# Shaping an antibody against PPT2

Our target is human lysosomal thioesterase PPT2: SYKPVIVVHGLFDSSYSFRHLLEYINETHPGTVVTVLDLFDGRESLRPLWEQVQGFREAVVPIMAKAPQGVHLICYSQGGLVCRALLSVMDDHNVDSFISLSSPQMGQYGDTDYLKWLFPTSMRSNLYRICYSPWGQEFSICNYWHDPHHDDLYLNASSFLALINGERDHPNATVWRKNFLRVGHLVLIGGPDDGVITPWQSSFFGFYDANETVLEMEEQLVYLRDSFGLKTLLARGAIVRCPMAGISHTAWHSNRTLYETCIEPWLS

Our starting antibody Fv, numbered sequentially along its heavy (H:) and light (L:) chains, is: VH: QVQLVQSGAEVKKPGSSVKVSCKASGGTFSGYAISWVRQAPGQGLEYLGWIIPMMGIARYNEKFKGRVTITADKSTSTAYMELSSLRSEDTAVYYCARGTGLTSDWEGYFDYWGQGTMVTVSS VL: DVVMTQSPLSLPVTLGQPASISCRSSQSLVYDDANTYLYWFQQRPGQSPRRLIYKVSNLDSGVPDRFSGSGSGTDFTLKISRVEAEDVGVYYCMQATHRPYTFGQGTKLEIK

Co-folded model of the target and the binder:
């Protein structure tokens, strides 16, 4: 039989969004128990990411306990950050495949319709003023906002992303790295036509330098210092990169070719 | 300009609940947080929590978690604070105040205040 | 919780004389963005509080320039250069750097 699959949704999202993904899993892996977690949906997805991590942790514990052989995570968009933090804070997780579906793993620096809806008078060049304030850090979007032109503020004021990336010193960093390294595979999915994740290479742990030139994962300090285990995972052959063009942000979980190419092989 | 008008005074018995309203006019209501602060007789100010009506997200001072519920009705531009399991120590004037907005240039806390609502808890 | 301690708690002042109110926090109020989220409020008798100063030293619109704020880290001061009859009331400092937001216990300013 197949390992259970746990699905974690993204910003302004809900379990219904994954109906096609569920169909694909049922067709290729019949009998697989799939749980789409129905927590922090819609506007509740704006709660601080550490609050979301705590709530999702409580939900996954009984599922993992019933599956001693292991589970898989499929985590979409903002949900990929929640999942990565889960893998760091849980010393008893049994995740085999962590499938990160177009997630802003190195942060977000994009002027999108989401940004305009939330902050209608702001642009990416001035959002750092809100996001790196104590008020802004109460919102999930600001927890992973990464302004490459104010990196000092990011490093000092990010209450989530700079910590789980090991970009700021934290007493738990060694334990978090050890826990994260217990994952069997890290499957990174994203692409240039996403339209929301900016830069789209954030889904592969790439990000802008101060000139907005994208540095790939292997050029990032967090990789080079192996701050949370990326270099170790790559050396084990545990990182799978699956880029795919032609897919918009809302279509990653409803594209059959994407599923068959990037997801299906990892759902043992 | 921005005005915050609160509901009238209430007298309540211990163990009951009270719901105080705060109606905003003269500006954008849903773009700003509405905060609640109380003041017991002869005492200082104590923060309770806030809501952003546009988002429906509320946060609470941990001291009051489980007893305070803050909601909003965007169609009437009204925020509500409900305090349950009332005790005599909850006797206070309850104020609403406008907090930080959804704009990048807003930098303040509590720039406009309601007139206050006296809640008296006695048997 | 961050404790905000005001001094004095009662301040009788002669009209036209200066007044000074101290506020001390139990922790630094400098946030990771280098801003200091320290605020001053005035509550006249029978009225709601009114914000006077935001972020240590910035005077709100419509507040007389005889009011000023200063300080850094954990120590802050509100000054009134020449007290007028309308300044009677209770003055509160508040911090918003740390959750929950907390107020000082208040300073009652009275005219002798």

Every structure and effect on binding here comes from computational prediction rather than a laboratory test.

## CDR-H2 and the surrounding loops

We begin with H:p.Arg59Lys in CDR-H2. The arginine forms salt bridges with Glu51 and Glu138 of the target, whose residues carry no prefix. It also hydrogen-bonds to the Glu138 backbone, touches Pro48 and sits near Arg47. With lysine, predicted binding comes out far weaker than for the start, which remains our reference. The mutant cannot be placed reliably, so we can only infer that positive charge alone is not enough.

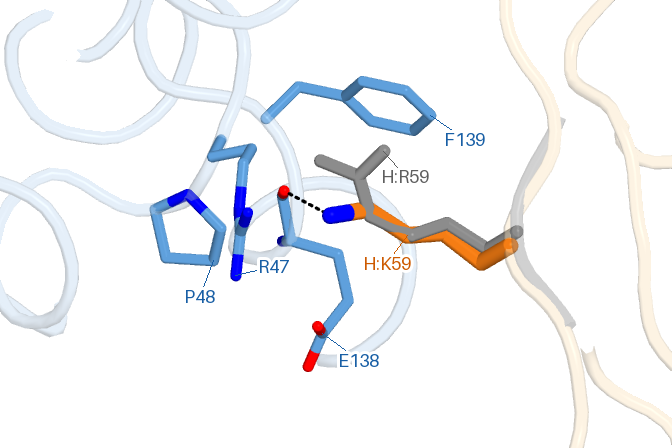
H:p.Arg59Lys, with the old binder overlaid on the new pose, shows the old side chain in gray, the new in orange, and target Arg47, Pro48, Glu138 and Phe139 in blue. Dashes in these pictures mark polar contacts in a single prediction; the description keeps to bonds found in a majority of the models.

Next comes H:p.Gly31Tyr/H:p.Leu102Phe/L:p.Asp32Arg. The CDR-H1 glycine has no steady contact, the CDR-H3 leucine grazes Leu118, Phe119, Pro120 and Ile130, and the CDR-L1 aspartate rests against Asn156 and Ala157. This mutant is predicted to bind more tightly and becomes the reference. H:Tyr31 reaches Pro120, while H:Phe102 nestles among Phe119, Ile130, Trp135 and Phe139. L:Arg32 keeps the aspartate's partners but approaches the like-charged Arg168. Better hydrophobic packing plausibly helps, though we cannot credit any single change.

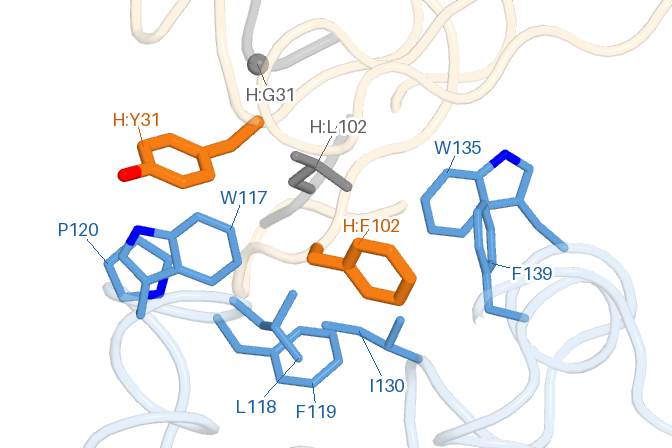
H:p.Gly31Tyr/H:p.Leu102Phe appears among target residues including Phe119, Pro120, Ile130, Trp135 and Phe139.

Now take H:p.Ile57His/L:p.Arg32Asp. The CDR-H2 isoleucine lies against Leu46 and Phe139, and the arginine against Asn156 and Ala157. Predicted affinity drops sharply, so the reference stays. There is no trustworthy pose to inspect. Since the start accommodated L:Asp32, suspicion falls on a polar histidine in a greasy site, but the changes are not separated.

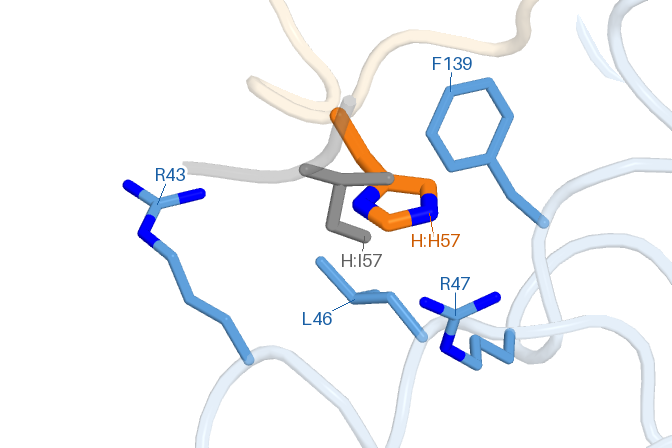
H:p.Ile57His is shown with target Arg43, Leu46, Arg47 and Phe139.

In CDR-L1, L:p.Asp33Lys reverses a charge that touches Tyr132. The change is predicted to be binding-neutral and is left behind. Lysine meets Asn156 instead, while H:Tyr31 gains contacts with Trp117 and Leu118. The sign of this charge seems to matter little.

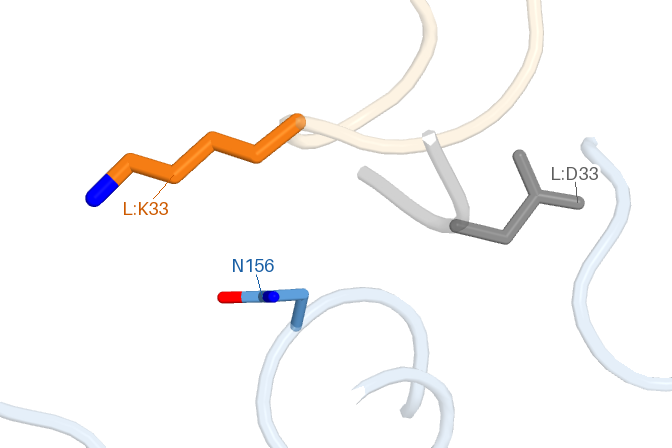
L:p.Asp33Lys appears beside target Asn156, with the old binder overlaid on the new pose.

Back in CDR-H2, H:p.Met55Phe replaces a methionine that touches Leu46 and Phe139 and hydrogen-bonds through its backbone to Arg43. In the prediction, this leaves the antibody binding slightly more tightly, and we carry it forward. Phenylalanine contacts Leu46 and Leu118, giving up Phe139 and the hydrogen bond. A rigid ring may suit these leucines just enough to compensate.

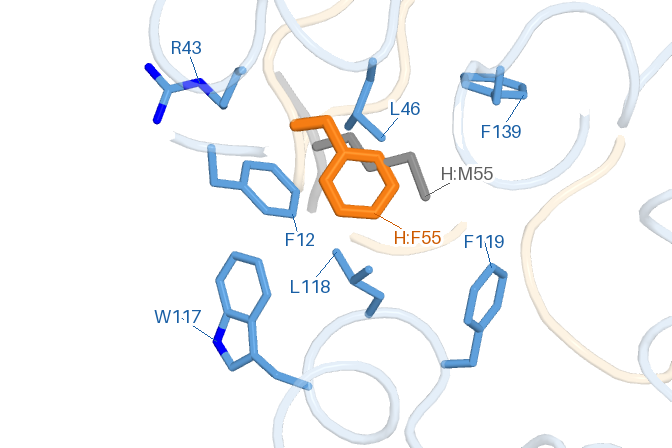
H:p.Met55Phe is shown with target residues including Arg43, Leu46, Leu118 and Phe139.

## The polar contacts of the heavy chain

H:p.Ser104Tyr enlarges a CDR-H3 serine that only brushes Ser122 and Ile130. Set against the reference, this mutant is an equivalent binder in the model and is not kept. Tyrosine merely skims Thr121 and Ser122, so its ring probably finds little to bury.

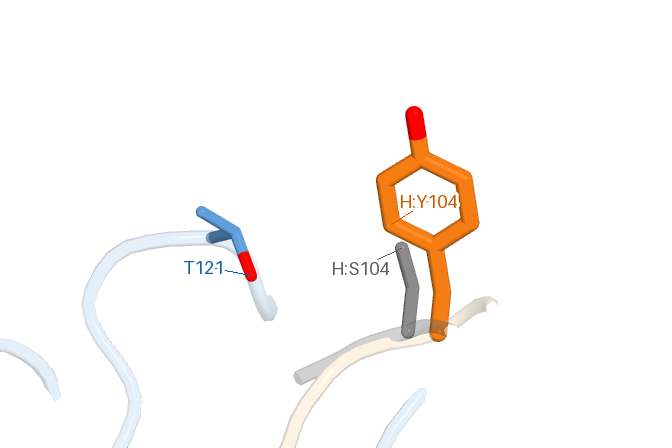
H:p.Ser104Tyr appears beside target Thr121.

What about H:p.Ser104Leu, at that same loosely engaged serine? With leucine, predicted binding comes out about equal, and serine stays. Leucine reaches Asn126, and L:Arg99 gains a salt bridge to Glu51, with no evident net benefit.

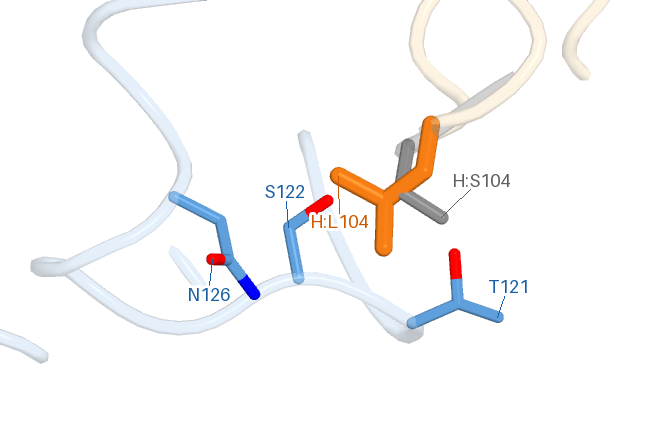
H:p.Ser104Leu is shown with target Thr121, Ser122 and Asn126.

H:p.Arg59Tyr returns us to the arginine bridging Glu51 and Glu138. This mutant is predicted to bind about as tightly as the reference, which stands. Tyrosine lies against Glu138 and hydrogen-bonds to its backbone. Those contacts, plus relief from repulsion by Arg47, may offset the lost salt bridges. Recalling lysine, we infer that shape and hydrogen bonding matter more here than charge.

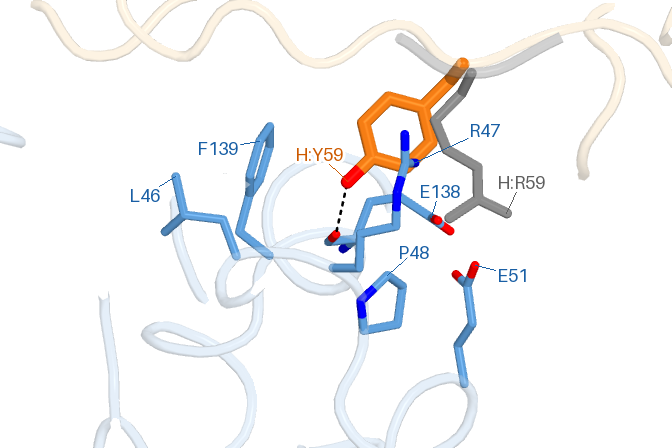
H:p.Arg59Tyr appears among target residues including Arg47, Glu51 and Glu138.

H:p.Ser104Asp puts an acid in place of the serine grazing Ser122 and Ile130. The change slightly helps predicted binding and joins the reference. Aspartate itself hardly reaches Thr121 and Ser122, so the contacts do not explain the gain.

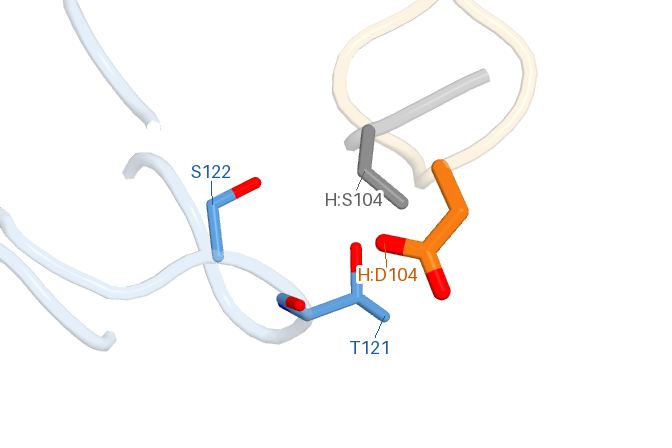
H:p.Ser104Asp is shown with target Thr121 and Ser122.

## The loops around target Trp135

H:p.Thr100Ile alters a CDR-H3 threonine resting on Trp135. We expect it to leave the antibody binding about as tightly, and threonine stays. Isoleucine touches the same ring, suggesting that extra hydrophobicity alone buys little.

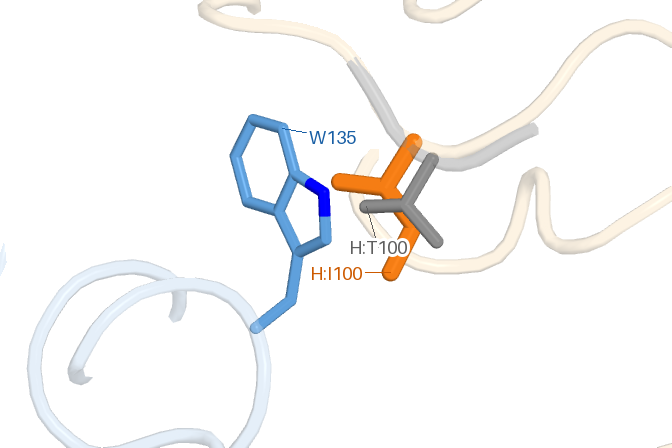
H:p.Thr100Ile appears beside target Trp135.

L:p.Asp33Ile revisits the CDR-L1 aspartate, now only lightly touching Tyr132, Ser133, Pro134, Leu153 and Ala157. Set against the reference, this mutant is a weaker predicted binder and is dropped. Isoleucine meets Asn156, while H:Met54 and H:Phe55 lose Trp117, and H:Phe55 also loses Leu118. Since lysine was tolerated, this edge position may prefer a polar side chain.

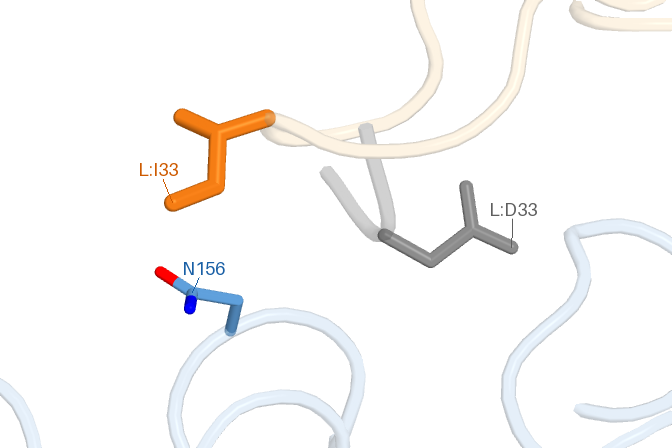
L:p.Asp33Ile is shown with target Asn156, with the old binder overlaid on the new pose.

H:p.Trp106Val shrinks a CDR-H3 tryptophan that leans on Ile130. With valine, computed binding comes out about equal, and we retain tryptophan. Valine reaches both Arg129 and Ile130, so the large ring appears dispensable.

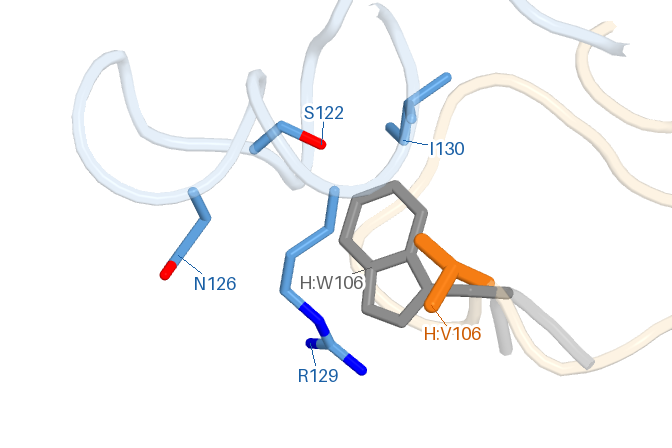
H:p.Trp106Val appears with target Ser122, Asn126, Arg129 and Ile130.

H:p.Thr100Pro again replaces the threonine against Trp135. This mutant is predicted to bind more tightly and becomes the reference. Proline keeps that contact, and the neighboring H:Gly101 backbone now hydrogen-bonds to Trp135. H:Thr103 reaches Thr121, and H:Tyr31 bonds to the Trp117 backbone. Because isoleucine touched the same ring without benefit, proline probably acts by setting the loop's shape.

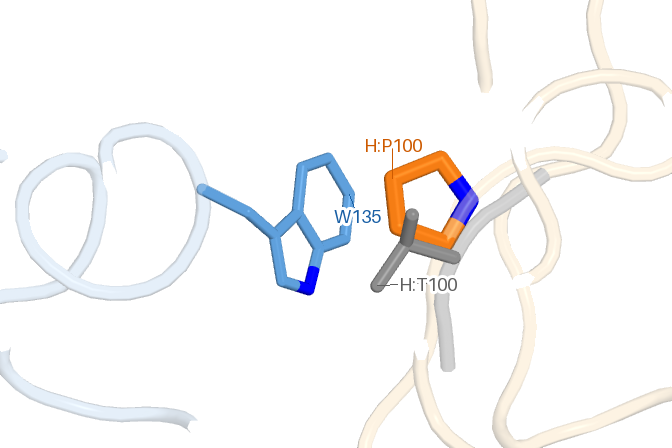
H:p.Thr100Pro is shown against target Trp135.

Along that loop, H:p.Thr103Gln lengthens the residue touching Thr121. Modelled affinity decreases slightly, so the reference holds. Glutamine adds a hydrogen bond to Thr121 and H:Asp105 pairs with Arg129, but H:Tyr31 and H:Phe55 lose their hold on Trp117. Those losses, or the cost of ordering a flexible side chain, may outweigh the gains.

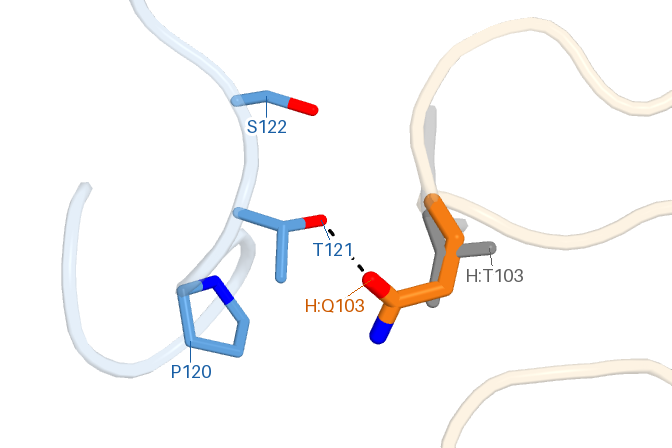
H:p.Thr103Gln appears with target Pro120, Thr121 and Ser122.

In CDR-L3, L:p.Tyr101Trp replaces a tyrosine that scarcely reaches Trp135. The change slightly helps predicted binding and is kept. Tryptophan now packs against Trp135, presumably because its broader ring closes the gap.

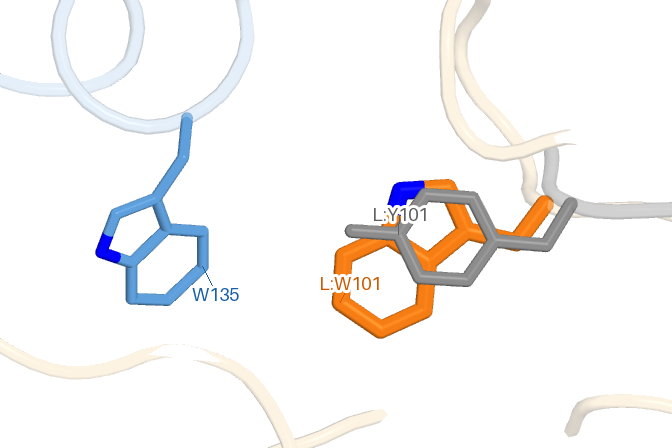
L:p.Tyr101Trp is shown beside target Trp135.

## The whole interface

Our best design carries H:p.Gly31Tyr/H:p.Met55Phe/H:p.Thr100Pro/H:p.Leu102Phe/H:p.Ser104Asp/L:p.Asp32Arg/L:p.Tyr101Trp. It is predicted to bind far better than the start, through a confidently modelled interface.

Its sequence is: VH: QVQLVQSGAEVKKPGSSVKVSCKASGGTFSYYAISWVRQAPGQGLEYLGWIIPMFGIARYNEKFKGRVTITADKSTSTAYMELSSLRSEDTAVYYCARGPGFTDDWEGYFDYWGQGTMVTVSS VL: DVVMTQSPLSLPVTLGQPASISCRSSQSLVYRDANTYLYWFQQRPGQSPRRLIYKVSNLDSGVPDRFSGSGSGTDFTLKISRVEAEDVGVYYCMQATHRPWTFGQGTKLEIK

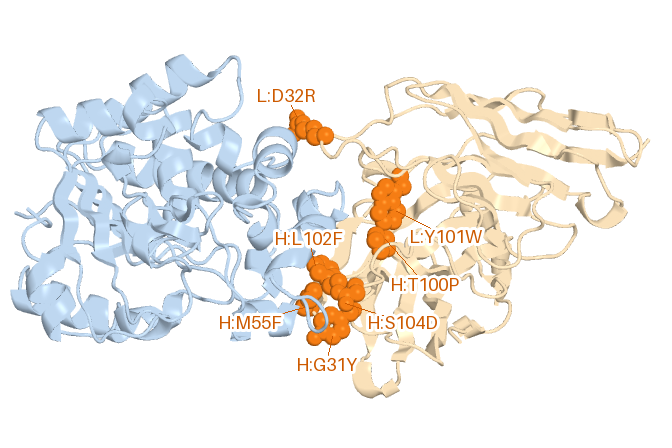
The whole complex shows the target in pale blue and the binder in pale orange, with side chains that differ from the start as orange spheres.

So what does PPT2 want? The predictions favor enclosing Trp135 with H:Ala33, H:Trp50, H:Ile52, H:Phe102 and L:Trp101, supported by a proline at H:100. They favor hydrophobic side chains at H:55 and H:57 against Leu46, and the best model has H:Tyr31 spanning Trp117 and Pro120. Opposite Glu51 and Glu138 sit L:Arg99 and H:Arg59, where tyrosine can replace the latter. Aspartate has a slight edge at H:104, as does threonine over glutamine at H:103, while bulk at H:104 or H:106 adds little.

The predictions disfavor lysine at H:59, isoleucine at L:33 and, less certainly, histidine at H:57.